# Mutating a nanobody against 3-ketosteroid 9alpha-monooxygenase subunit A

The target, 3-ketosteroid 9alpha-monooxygenase subunit A: MTAVETGWHCLGPAEDYRDGRPHPIEAFGTKLVAFADRRGEIRILDARCPHMGGDLSYGSVVGDTLDCPIHRWRWDGNGEAAGGSPHPTPTRAWPTLERDHLLFVWHDPEDGPAPSNPR

The starting nanobody, numbered sequentially rather than by an antibody scheme: EVQLVESGGGLVQAGGSLRLFCAASGFTFSNYDMAWLRQAPGKRREWVAYIDSKGREYYADSVRDRFTISRDNAKNTVSLQMNSLKPEDTAIYFCAAWLIVVKGGTIILNGFYHWGQGTQVTVSS

The predicted pose of the binder on its target:
Amino acid sequence: MTAVETGWHCLGPAEDYRDGRPHPIEAFGTKLVAFADRRGEIRILDARCPHMGGDLSYGSVVGDTLDCPIHRWRWDGNGEAAGGSPHPTPTRAWPTLERDHLLFVWHDPEDGPAPSNPR
Amino acid sequence: EVQLVESGGGLVQAGGSLRLFCAASGFTFSNYDMAWLRQAPGKRREWVAYIDSKGREYYADSVRDRFTISRDNAKNTVSLQMNSLKPEDTAIYFCAAWLIVVKGGTIILNGFYHWGQGTQVTVSS
């Protein structure tokens, strides 16, 4: 119901993200990665692995996690490490919303360069 | 300059039909996903129907089987056929365009929704 609310950005049909593969997204001045967990819930993380800077979009979806292609560290949908290293810095998880078969990602627009004219 | 201009709104009795049109200019229409959204008084704007650049159609559950979205890339138009209208469908209806670009398997979201001024649809009981 909130598809065009300030801060929610449409990523198109949600089913496009449920093929069992990571999906790279360039948005908001950075690179993100989307993947679906075992329940079909779509999660979005920063694509840069915090450990050594690997690109998680070249990793693999393993159950409810996304593994890094460099050292096989696994990251859950909340950006928390699920194995592979003690005490890793979490990666950023981006809030998602699926409404009416469309996928949305939350971004605080004050961080982005929008057309700046006040309404 | 990008423009989206909606038309076709009006007053209709419950059970009736309307067809909305959206004329687009100022961008490469066939590359954009298009949508209709609506906003009823005192409510947040909500998605009604979505048609991607490949022509796949998606509908809110509340309008499924009653509304049909279509696009004509030759005329740069998107339309919404609304049948079996209910008082709950009363709203301002907006046409919207999203730039979703895929390069080398990467989805690029370049940041701007474009939408028109809206057209009022009023369904009387």
């Amino acid at each position: 119901m909130t598809a065009v609310e300030t801060g929610w950005h449409c990523l198109g049909p949600a089913e496009d993200y449920r093929d069992g593969r990571p999906h790279p997204i360039e948005a908001f001045g950075t690179k993100l990665v989307a993947f679906a967990d075992r329940r079909g819930e779509i999660r979005i993380l920063d694509a840069r692995c915090p450990h050594m800077g690997g690109d998680l979009s070249y990793g693999s979806v393993v159950g409810d996690t996304l593994d890094c292609p460099i050292h096989r560290w696994r990251w859950d949908g909340n950006g928390e490490a699920a194995g592979g290293s003690p005490h890793p810095t979490p990666t950023r998880a981006w809030p998602t919303l699926e409404r009416d078969h469309l996928l949305f990602v939350w971004h605080d627009p004050e961080d982005g360069p929008a057309p700046s004219n006040p309404r | 300059e990008v423009q989206l201009v909606e038309s076709g709104g009006g007053l209709v009795q419950a059970g009736g039909s309307l067809r909305l049109f959206c004329a687009a200019s100022g961008f490469t229409f066939s590359n954009y996903d298009m949508a209709w959204l609506r906003q009823a008084p005192g409510k947040r704007r909500e998605w009604v129907a979505y048609i991607d650049s490949k022509g796949r159609e998606y509908y809110a559950d509340s309008v499924r089987d009653r509304f049909t979205i279509s696009r004509d890339n030759a005329k740069n138009t998107v339309s919404l056929q609304m049948n079996s209208l209910k008082p709950e469908d009363t709203a301002i209806y907006f046409c919207a365009a999203w730039l979703i670009v895929v390069k080398g398997g990467t989805i690029i979201l370049n940041g701007f929704y474009h939408w028109g001024q809206g057209t009022q649809v009023t369904v009387s009981s």

Every structure and binding outcome here comes from computation, not experiment.

## Ile100 to Leu, Phe112 to Gly

Both mutations lie in CDR3 of the starting binder, which has no reliable pose on the target. True or false: this candidate is predicted to bind less tightly.

False; predicted binding tightens, and it becomes the working design. Leu100 rests against target Leu11, while Gly112 makes no lasting contact. A better hydrophobic fit or a less crowded loop could be responsible.

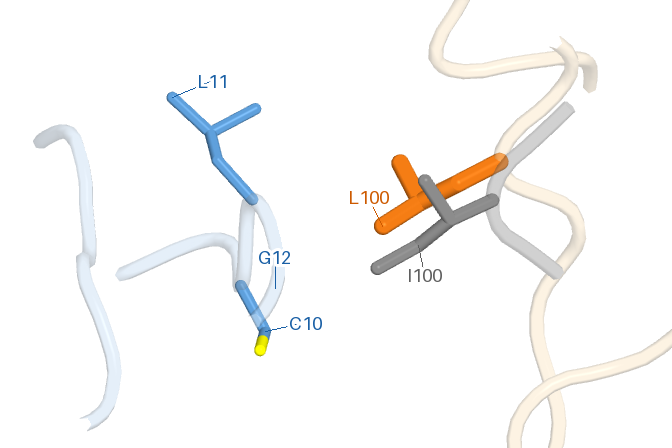
Ile100 to Leu near target Cys10, Leu11 and Gly12, with the old side chain gray, the new one orange and target residues blue. The close-ups each come from a single predicted structure, whose polar contacts are dashed; the text follows the consensus of the predictions, so the two can differ.

## Tyr50 to Pro, Tyr58 to Asn, Tyr113 to Arg

In CDR2, Tyr50 touches target Cys10 and Leu102, and Tyr58 touches target Pro13. CDR3's Tyr113 meets target His9 and hydrogen-bonds to the Cys10 backbone. Would this candidate bind more strongly or more weakly?

Neither; the prediction is about equal, so the working design stays. Pro50 and Asn58 touch target Leu102, and Arg113 hydrogen-bonds to target Glu5 and Trp8. These contacts may offset losses, including binder Arg56's salt bridge to target Asp16.

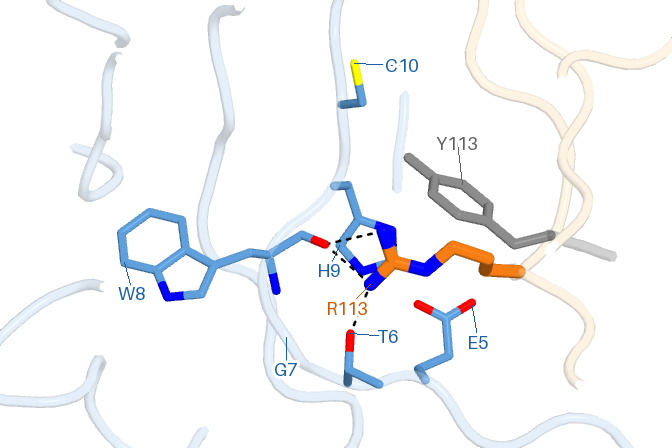
Tyr113 to Arg beside target Glu5 through Cys10.

## Thr106 to Trp, Ile107 to Tyr, Ile108 to Ser

This CDR3 stretch follows the target strand from Pro24 to Glu26. Ile107 pairs with its backbone and touches target Tyr17 and Ile25. Does the candidate bind more tightly?

No, predicted binding weakens, and no reliable pose emerges. Two bulkier side chains and the loss of both isoleucines may disturb the strand pairing.

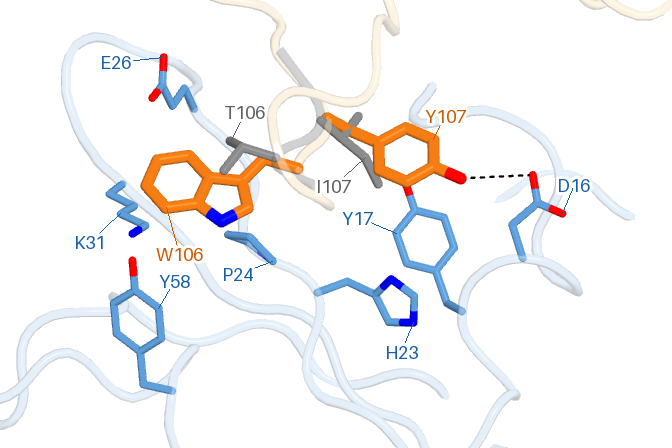
Ile107 to Tyr and Thr106 to Trp near target Tyr17, Pro24 and Glu26.

## Tyr58 to Val, Val102 to Ile, Asn110 to Leu

Tyr58 touches target Pro13, while CDR3's Val102 and Asn110 have no stable partners. True or false: this candidate is expected to bind less tightly.

False; it is predicted to bind far more tightly and becomes the working design. Val58 nestles against target Pro13, His101 and Leu102, and binder Asp61 gains a hydrogen bond to that histidine. The compact valine may allow a closer approach, though Ile102 and Leu110, still without partners, could help indirectly.

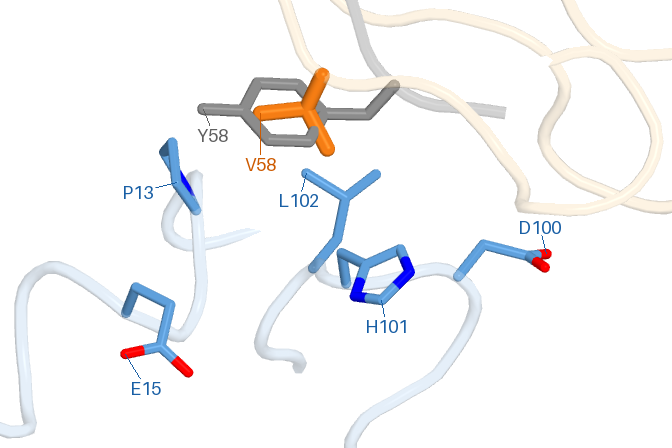
Tyr58 to Val near target Pro13, His101 and Leu102.

## Ile107 to Asp, Leu109 to Phe, Gly112 to Asn

Ile107 and Leu109 both pair with the target strand, and Leu109 also touches target His9, Ala27 and Phe28. Gly112 grazes target Thr2. Would binding be stronger or weaker?

Far weaker, by prediction, with no dependable pose. Burying aspartate's charge in a hydrophobic site is probably costly, and phenylalanine may crowd its neighbors.

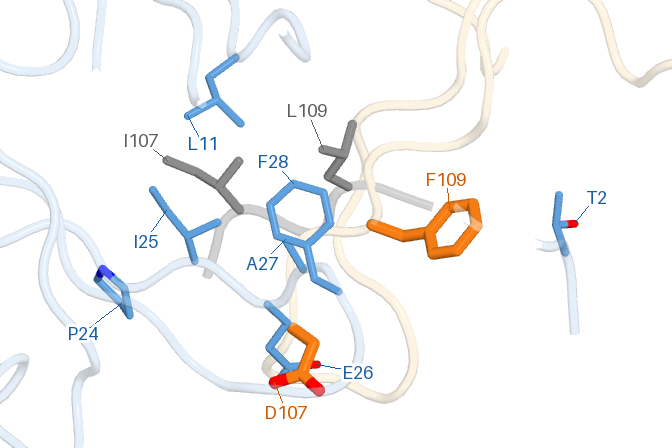
Ile107 to Asp and Leu109 to Phe, overlaid on the working design's pose beside target Pro24 through Phe28.

## Thr106 to Trp, Ile107 to Thr, Ile108 to Thr

Thr106 touches target Pro24 and Glu26, Ile107 meets target Tyr17 and Ile25, and Ile108 lies against target Glu26. Does this candidate bind more tightly than the working design?

No, modelled binding is weaker. Trp106 additionally reaches target Lys31, and Thr108 retains its partner. Thr107 keeps the backbone bonds but loses the hydrophobic contacts, which may contribute to the decline.

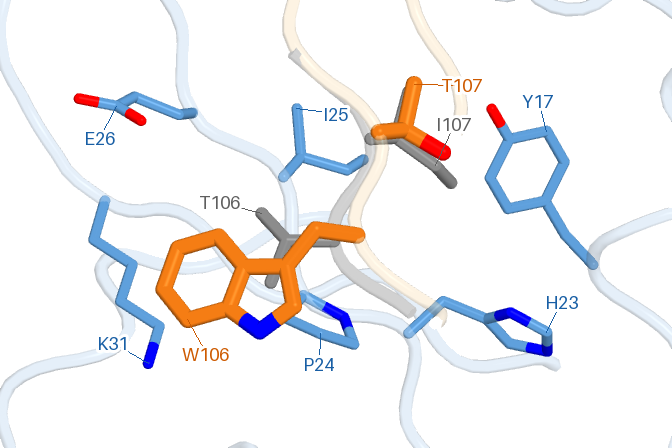
Ile107 to Thr and Thr106 to Trp near target Tyr17, Ile25 and Lys31.

## Val58 to Tyr, Trp98 to Ile, Tyr113 to Phe

Val58 touches target Pro13, His101 and Leu102. In CDR3, Trp98 hydrogen-bonds to the target's Cys10 backbone, and Tyr113 meets target His9. True or false: predicted binding weakens.

True, by a wide margin. Tyr58 retains only target Pro13, Ile98 touches target Cys10 without bonding, and Phe113 has no stable contact. Losing both packing and a hydrogen bond likely hurts, but the individual effects cannot be separated.

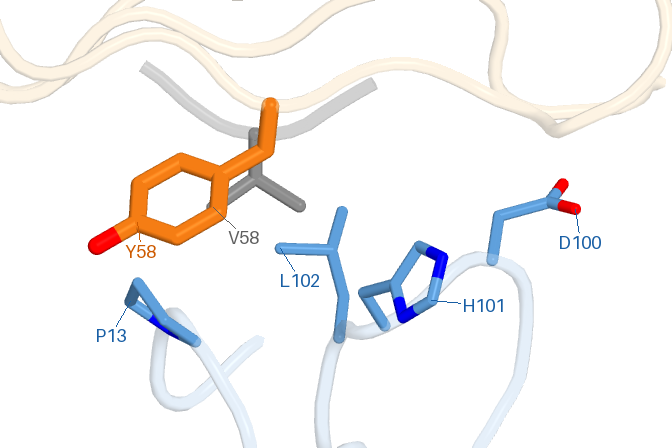
Val58 to Tyr near target Pro13, His101 and Leu102.

## Val58 to Phe, Gly105 to Tyr

Val58 sits against target Pro13, His101 and Leu102, while CDR3's Gly105 brushes target Pro24. Would these aromatics make a stronger or a weaker binder?

Weaker, the prediction suggests. Phe58 keeps valine's partners, and Tyr105 hydrogen-bonds to target Arg21 and His23. However, Trp98 loses its bond to target Cys10, and Ile107 leaves target Ile25. The added bulk may shift the binder off these anchors.

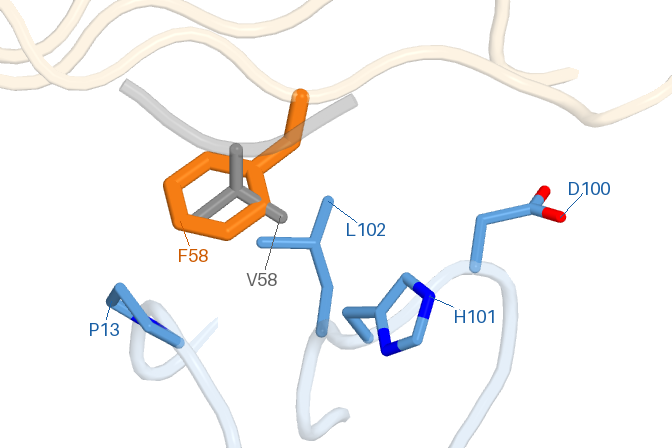
Val58 to Phe near target Pro13, His101 and Leu102.

## Asp33 to Ala, Ser53 to Thr, Lys103 to Arg

These residues, in CDR1, CDR2 and CDR3 respectively, make no lasting contact with the target. Does the candidate bind more tightly?

Yes, it is predicted to, and it becomes the working design. The new residues also lack stable contacts, but binder Tyr113 gains a hydrogen bond to the target's Trp8 backbone and leans on Cys10. The benefit appears indirect, and the contacts do not reveal which mutation causes it.

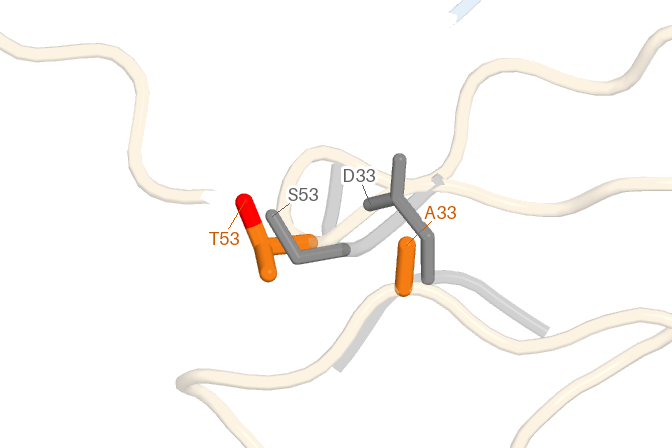
Asp33 to Ala and Ser53 to Thr, with no target residue near enough to draw.

## Leu100 to Val, Tyr113 to His

Leu100 touches target Leu11, and Tyr113 bonds to the backbone of target Trp8 and Cys10. True or false: this candidate is modelled to bind less tightly.

True; predicted binding is much weaker. Both new residues only skim the target, and binder Trp98 loses its hydrogen bond. The shorter side chains probably lack the reach to hold this strand.

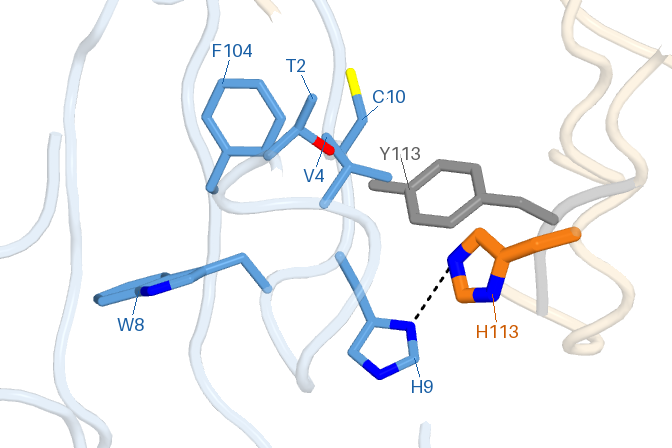
Tyr113 to His near target Trp8, His9 and Cys10.

## Tyr50 to Leu, Gly105 to Leu

Tyr50 covers target Cys10, Gly12, Pro13 and Leu102, while Gly105 grazes target Pro24. Would the two leucines strengthen or weaken binding?

They greatly weaken predicted binding. Leu50 keeps only target Leu102, Leu105 reaches target Arg21 and His23, and Tyr113 loses its bond to target Trp8. The missing ring may matter, but the earlier Pro50 candidate holds level without it, so bulk at 105 is also a suspect.

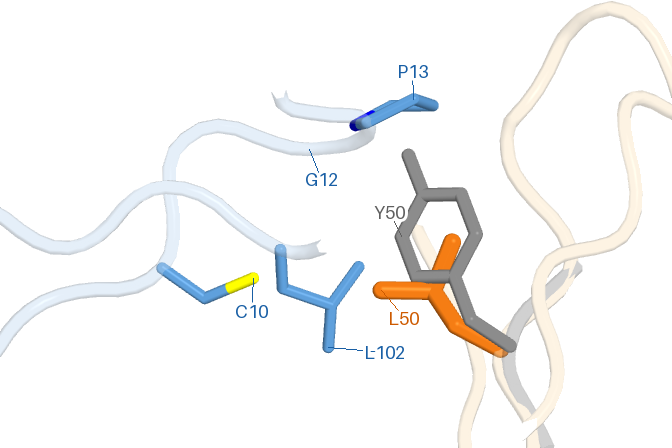
Tyr50 to Leu near target Cys10, Gly12, Pro13 and Leu102.

## Trp98 to Tyr, Val101 to Glu, Gly112 to Phe

Trp98 touches target Cys10 and bonds to its backbone. CDR3's Val101 and Gly112 have no stable partners. Does this candidate bind more tightly?

No, far less tightly in the prediction. Phe112 reaches target Glu5, and Tyr98 keeps the contact but not the bond. Its hydroxyl may be poorly placed to replace tryptophan's ring NH, though the other mutations could also distort the loop.

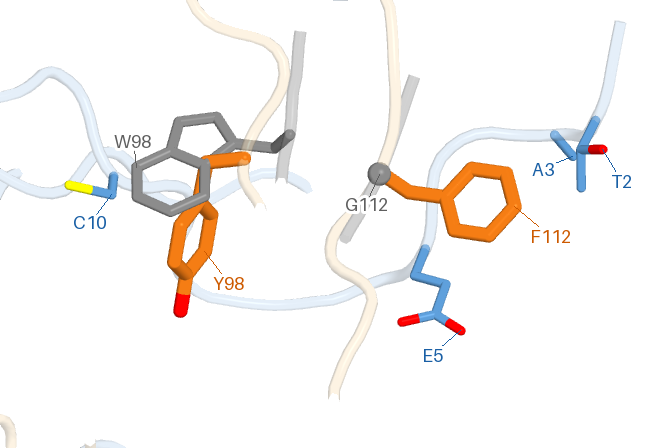
Trp98 to Tyr and Gly112 to Phe near target Glu5 and Cys10.

## Leu100 to Tyr, Ile108 to Thr, Tyr113 to Ile

Leu100 meets target Leu11, Ile108 meets target Glu26, and Tyr113 bonds to target Trp8 and Cys10. True or false: expected affinity falls.

True, computed affinity falls steeply. Tyr100 adds a hydrogen bond to the target's Leu11 backbone, but Ile113 merely brushes target Glu5, and binder Trp98 loses its bond. The new bond apparently cannot repay these losses.

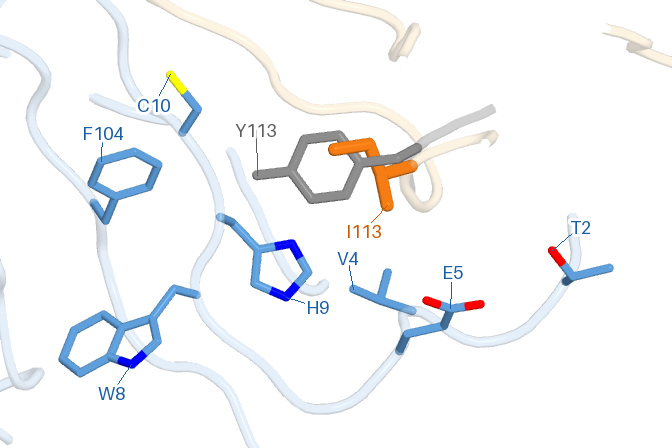
Tyr113 to Ile near target Glu5, Trp8 and Cys10.

## Leu100 to Ile, Ile107 to Trp

Leu100 rests on target Leu11, and Ile107 on target Tyr17 and Ile25. Would these hydrophobic swaps give stronger or weaker binding?

Much weaker, as modelled. Both positions lose those contacts, although Trp107 keeps its backbone pairing. The bonds from Trp98 to target Cys10 and from Tyr113 to target Trp8 also vanish. Shape seems to matter here as well as hydrophobicity.

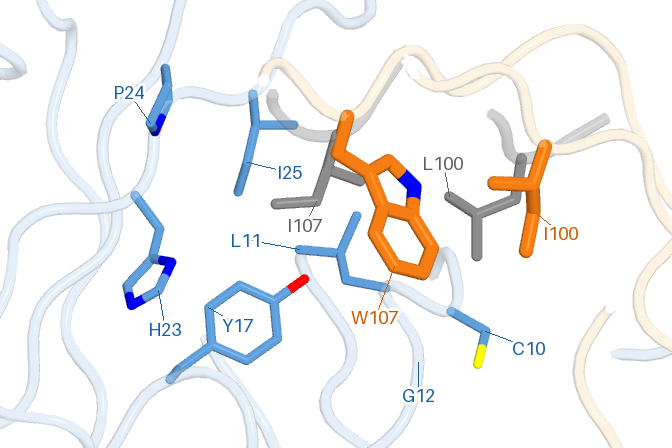
Ile107 to Trp and Leu100 to Ile near target Leu11, Tyr17 and Ile25.

## Ile102 to Arg, Ile107 to Thr, Tyr113 to Glu

Binder Ile102 has no stable partner, Ile107 touches target Tyr17 and Ile25, and Tyr113 bonds to target Trp8 and Cys10. Does this candidate bind more tightly?

No, it is predicted to bind about as tightly, and the working design stays. Thr107 keeps only its backbone bonds, Arg102 grazes target Asp16 and His23, and Glu113 forms a salt bridge with target Arg119. That charge pairing may compensate for the lost contacts.

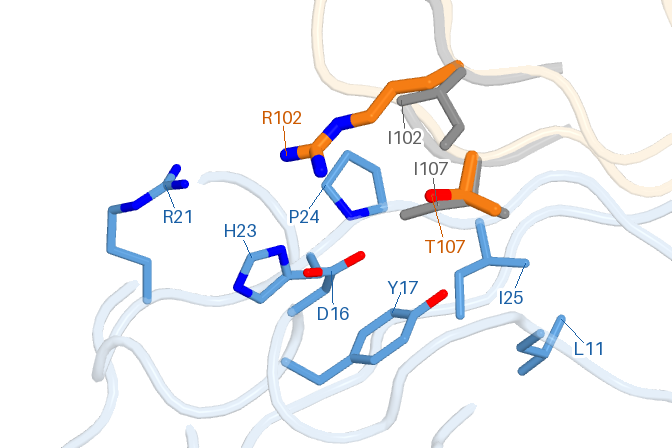
Ile107 to Thr and Ile102 to Arg near target Asp16, Tyr17, His23 and Ile25.

## What this target wants from a binder

The best design carries Ala33, Thr53, Val58, Leu100, Ile102, Arg103, Leu110 and Gly112. It has a confidently modelled interface and is predicted to bind far more tightly than the starting nanobody.

Its sequence: EVQLVESGGGLVQAGGSLRLFCAASGFTFSNYAMAWLRQAPGKRREWVAYIDTKGREVYADSVRDRFTISRDNAKNTVSLQMNSLKPEDTAIYFCAAWLLVIRGGTIILLGGYHWGQGTQVTVSS

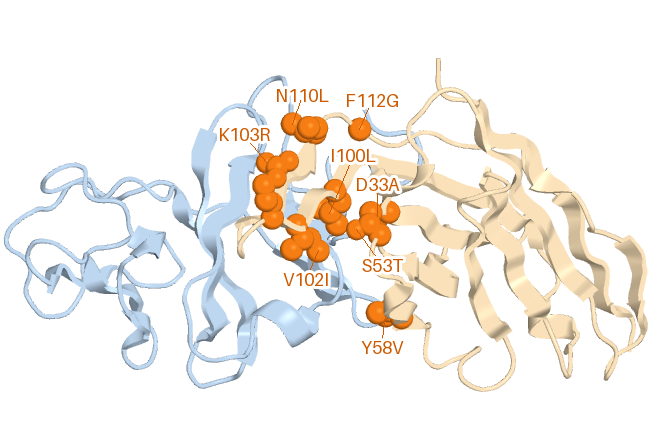
The whole complex, with the target pale blue, the binder pale orange and the mutated side chains as orange spheres.

The predictions favor a CDR3 that holds two target strands. Binder Ile107 and Leu109 pair with the backbone of the target's Pro24 to Glu26 stretch while their aliphatic side chains pack alongside. Binder Trp98 and Tyr113 offer long, hydrogen-bonding aromatics to the target's Trp8 to Cys10 backbone, and Leu100 fits against target Leu11.

Outside CDR3, they favor compact Val58 and broad Tyr50 against target Pro13 and Leu102. Framework Trp47 adds packing, while binder Arg56 and Asp61 make polar links to target Asp16 and His101 respectively.

Candidates fare worse in prediction with aromatics at binder position 58, bulk at 105 or 106, aspartate or aromatics at 107, or replacements for Trp98 or Leu100. Those replacing Tyr113 hold level only when a charged residue finds new polar partners. Because every candidate combines mutations, these preferences remain inferences, but they suggest that a new contact seldom pays if it costs existing hydrogen bonds to the target's backbone.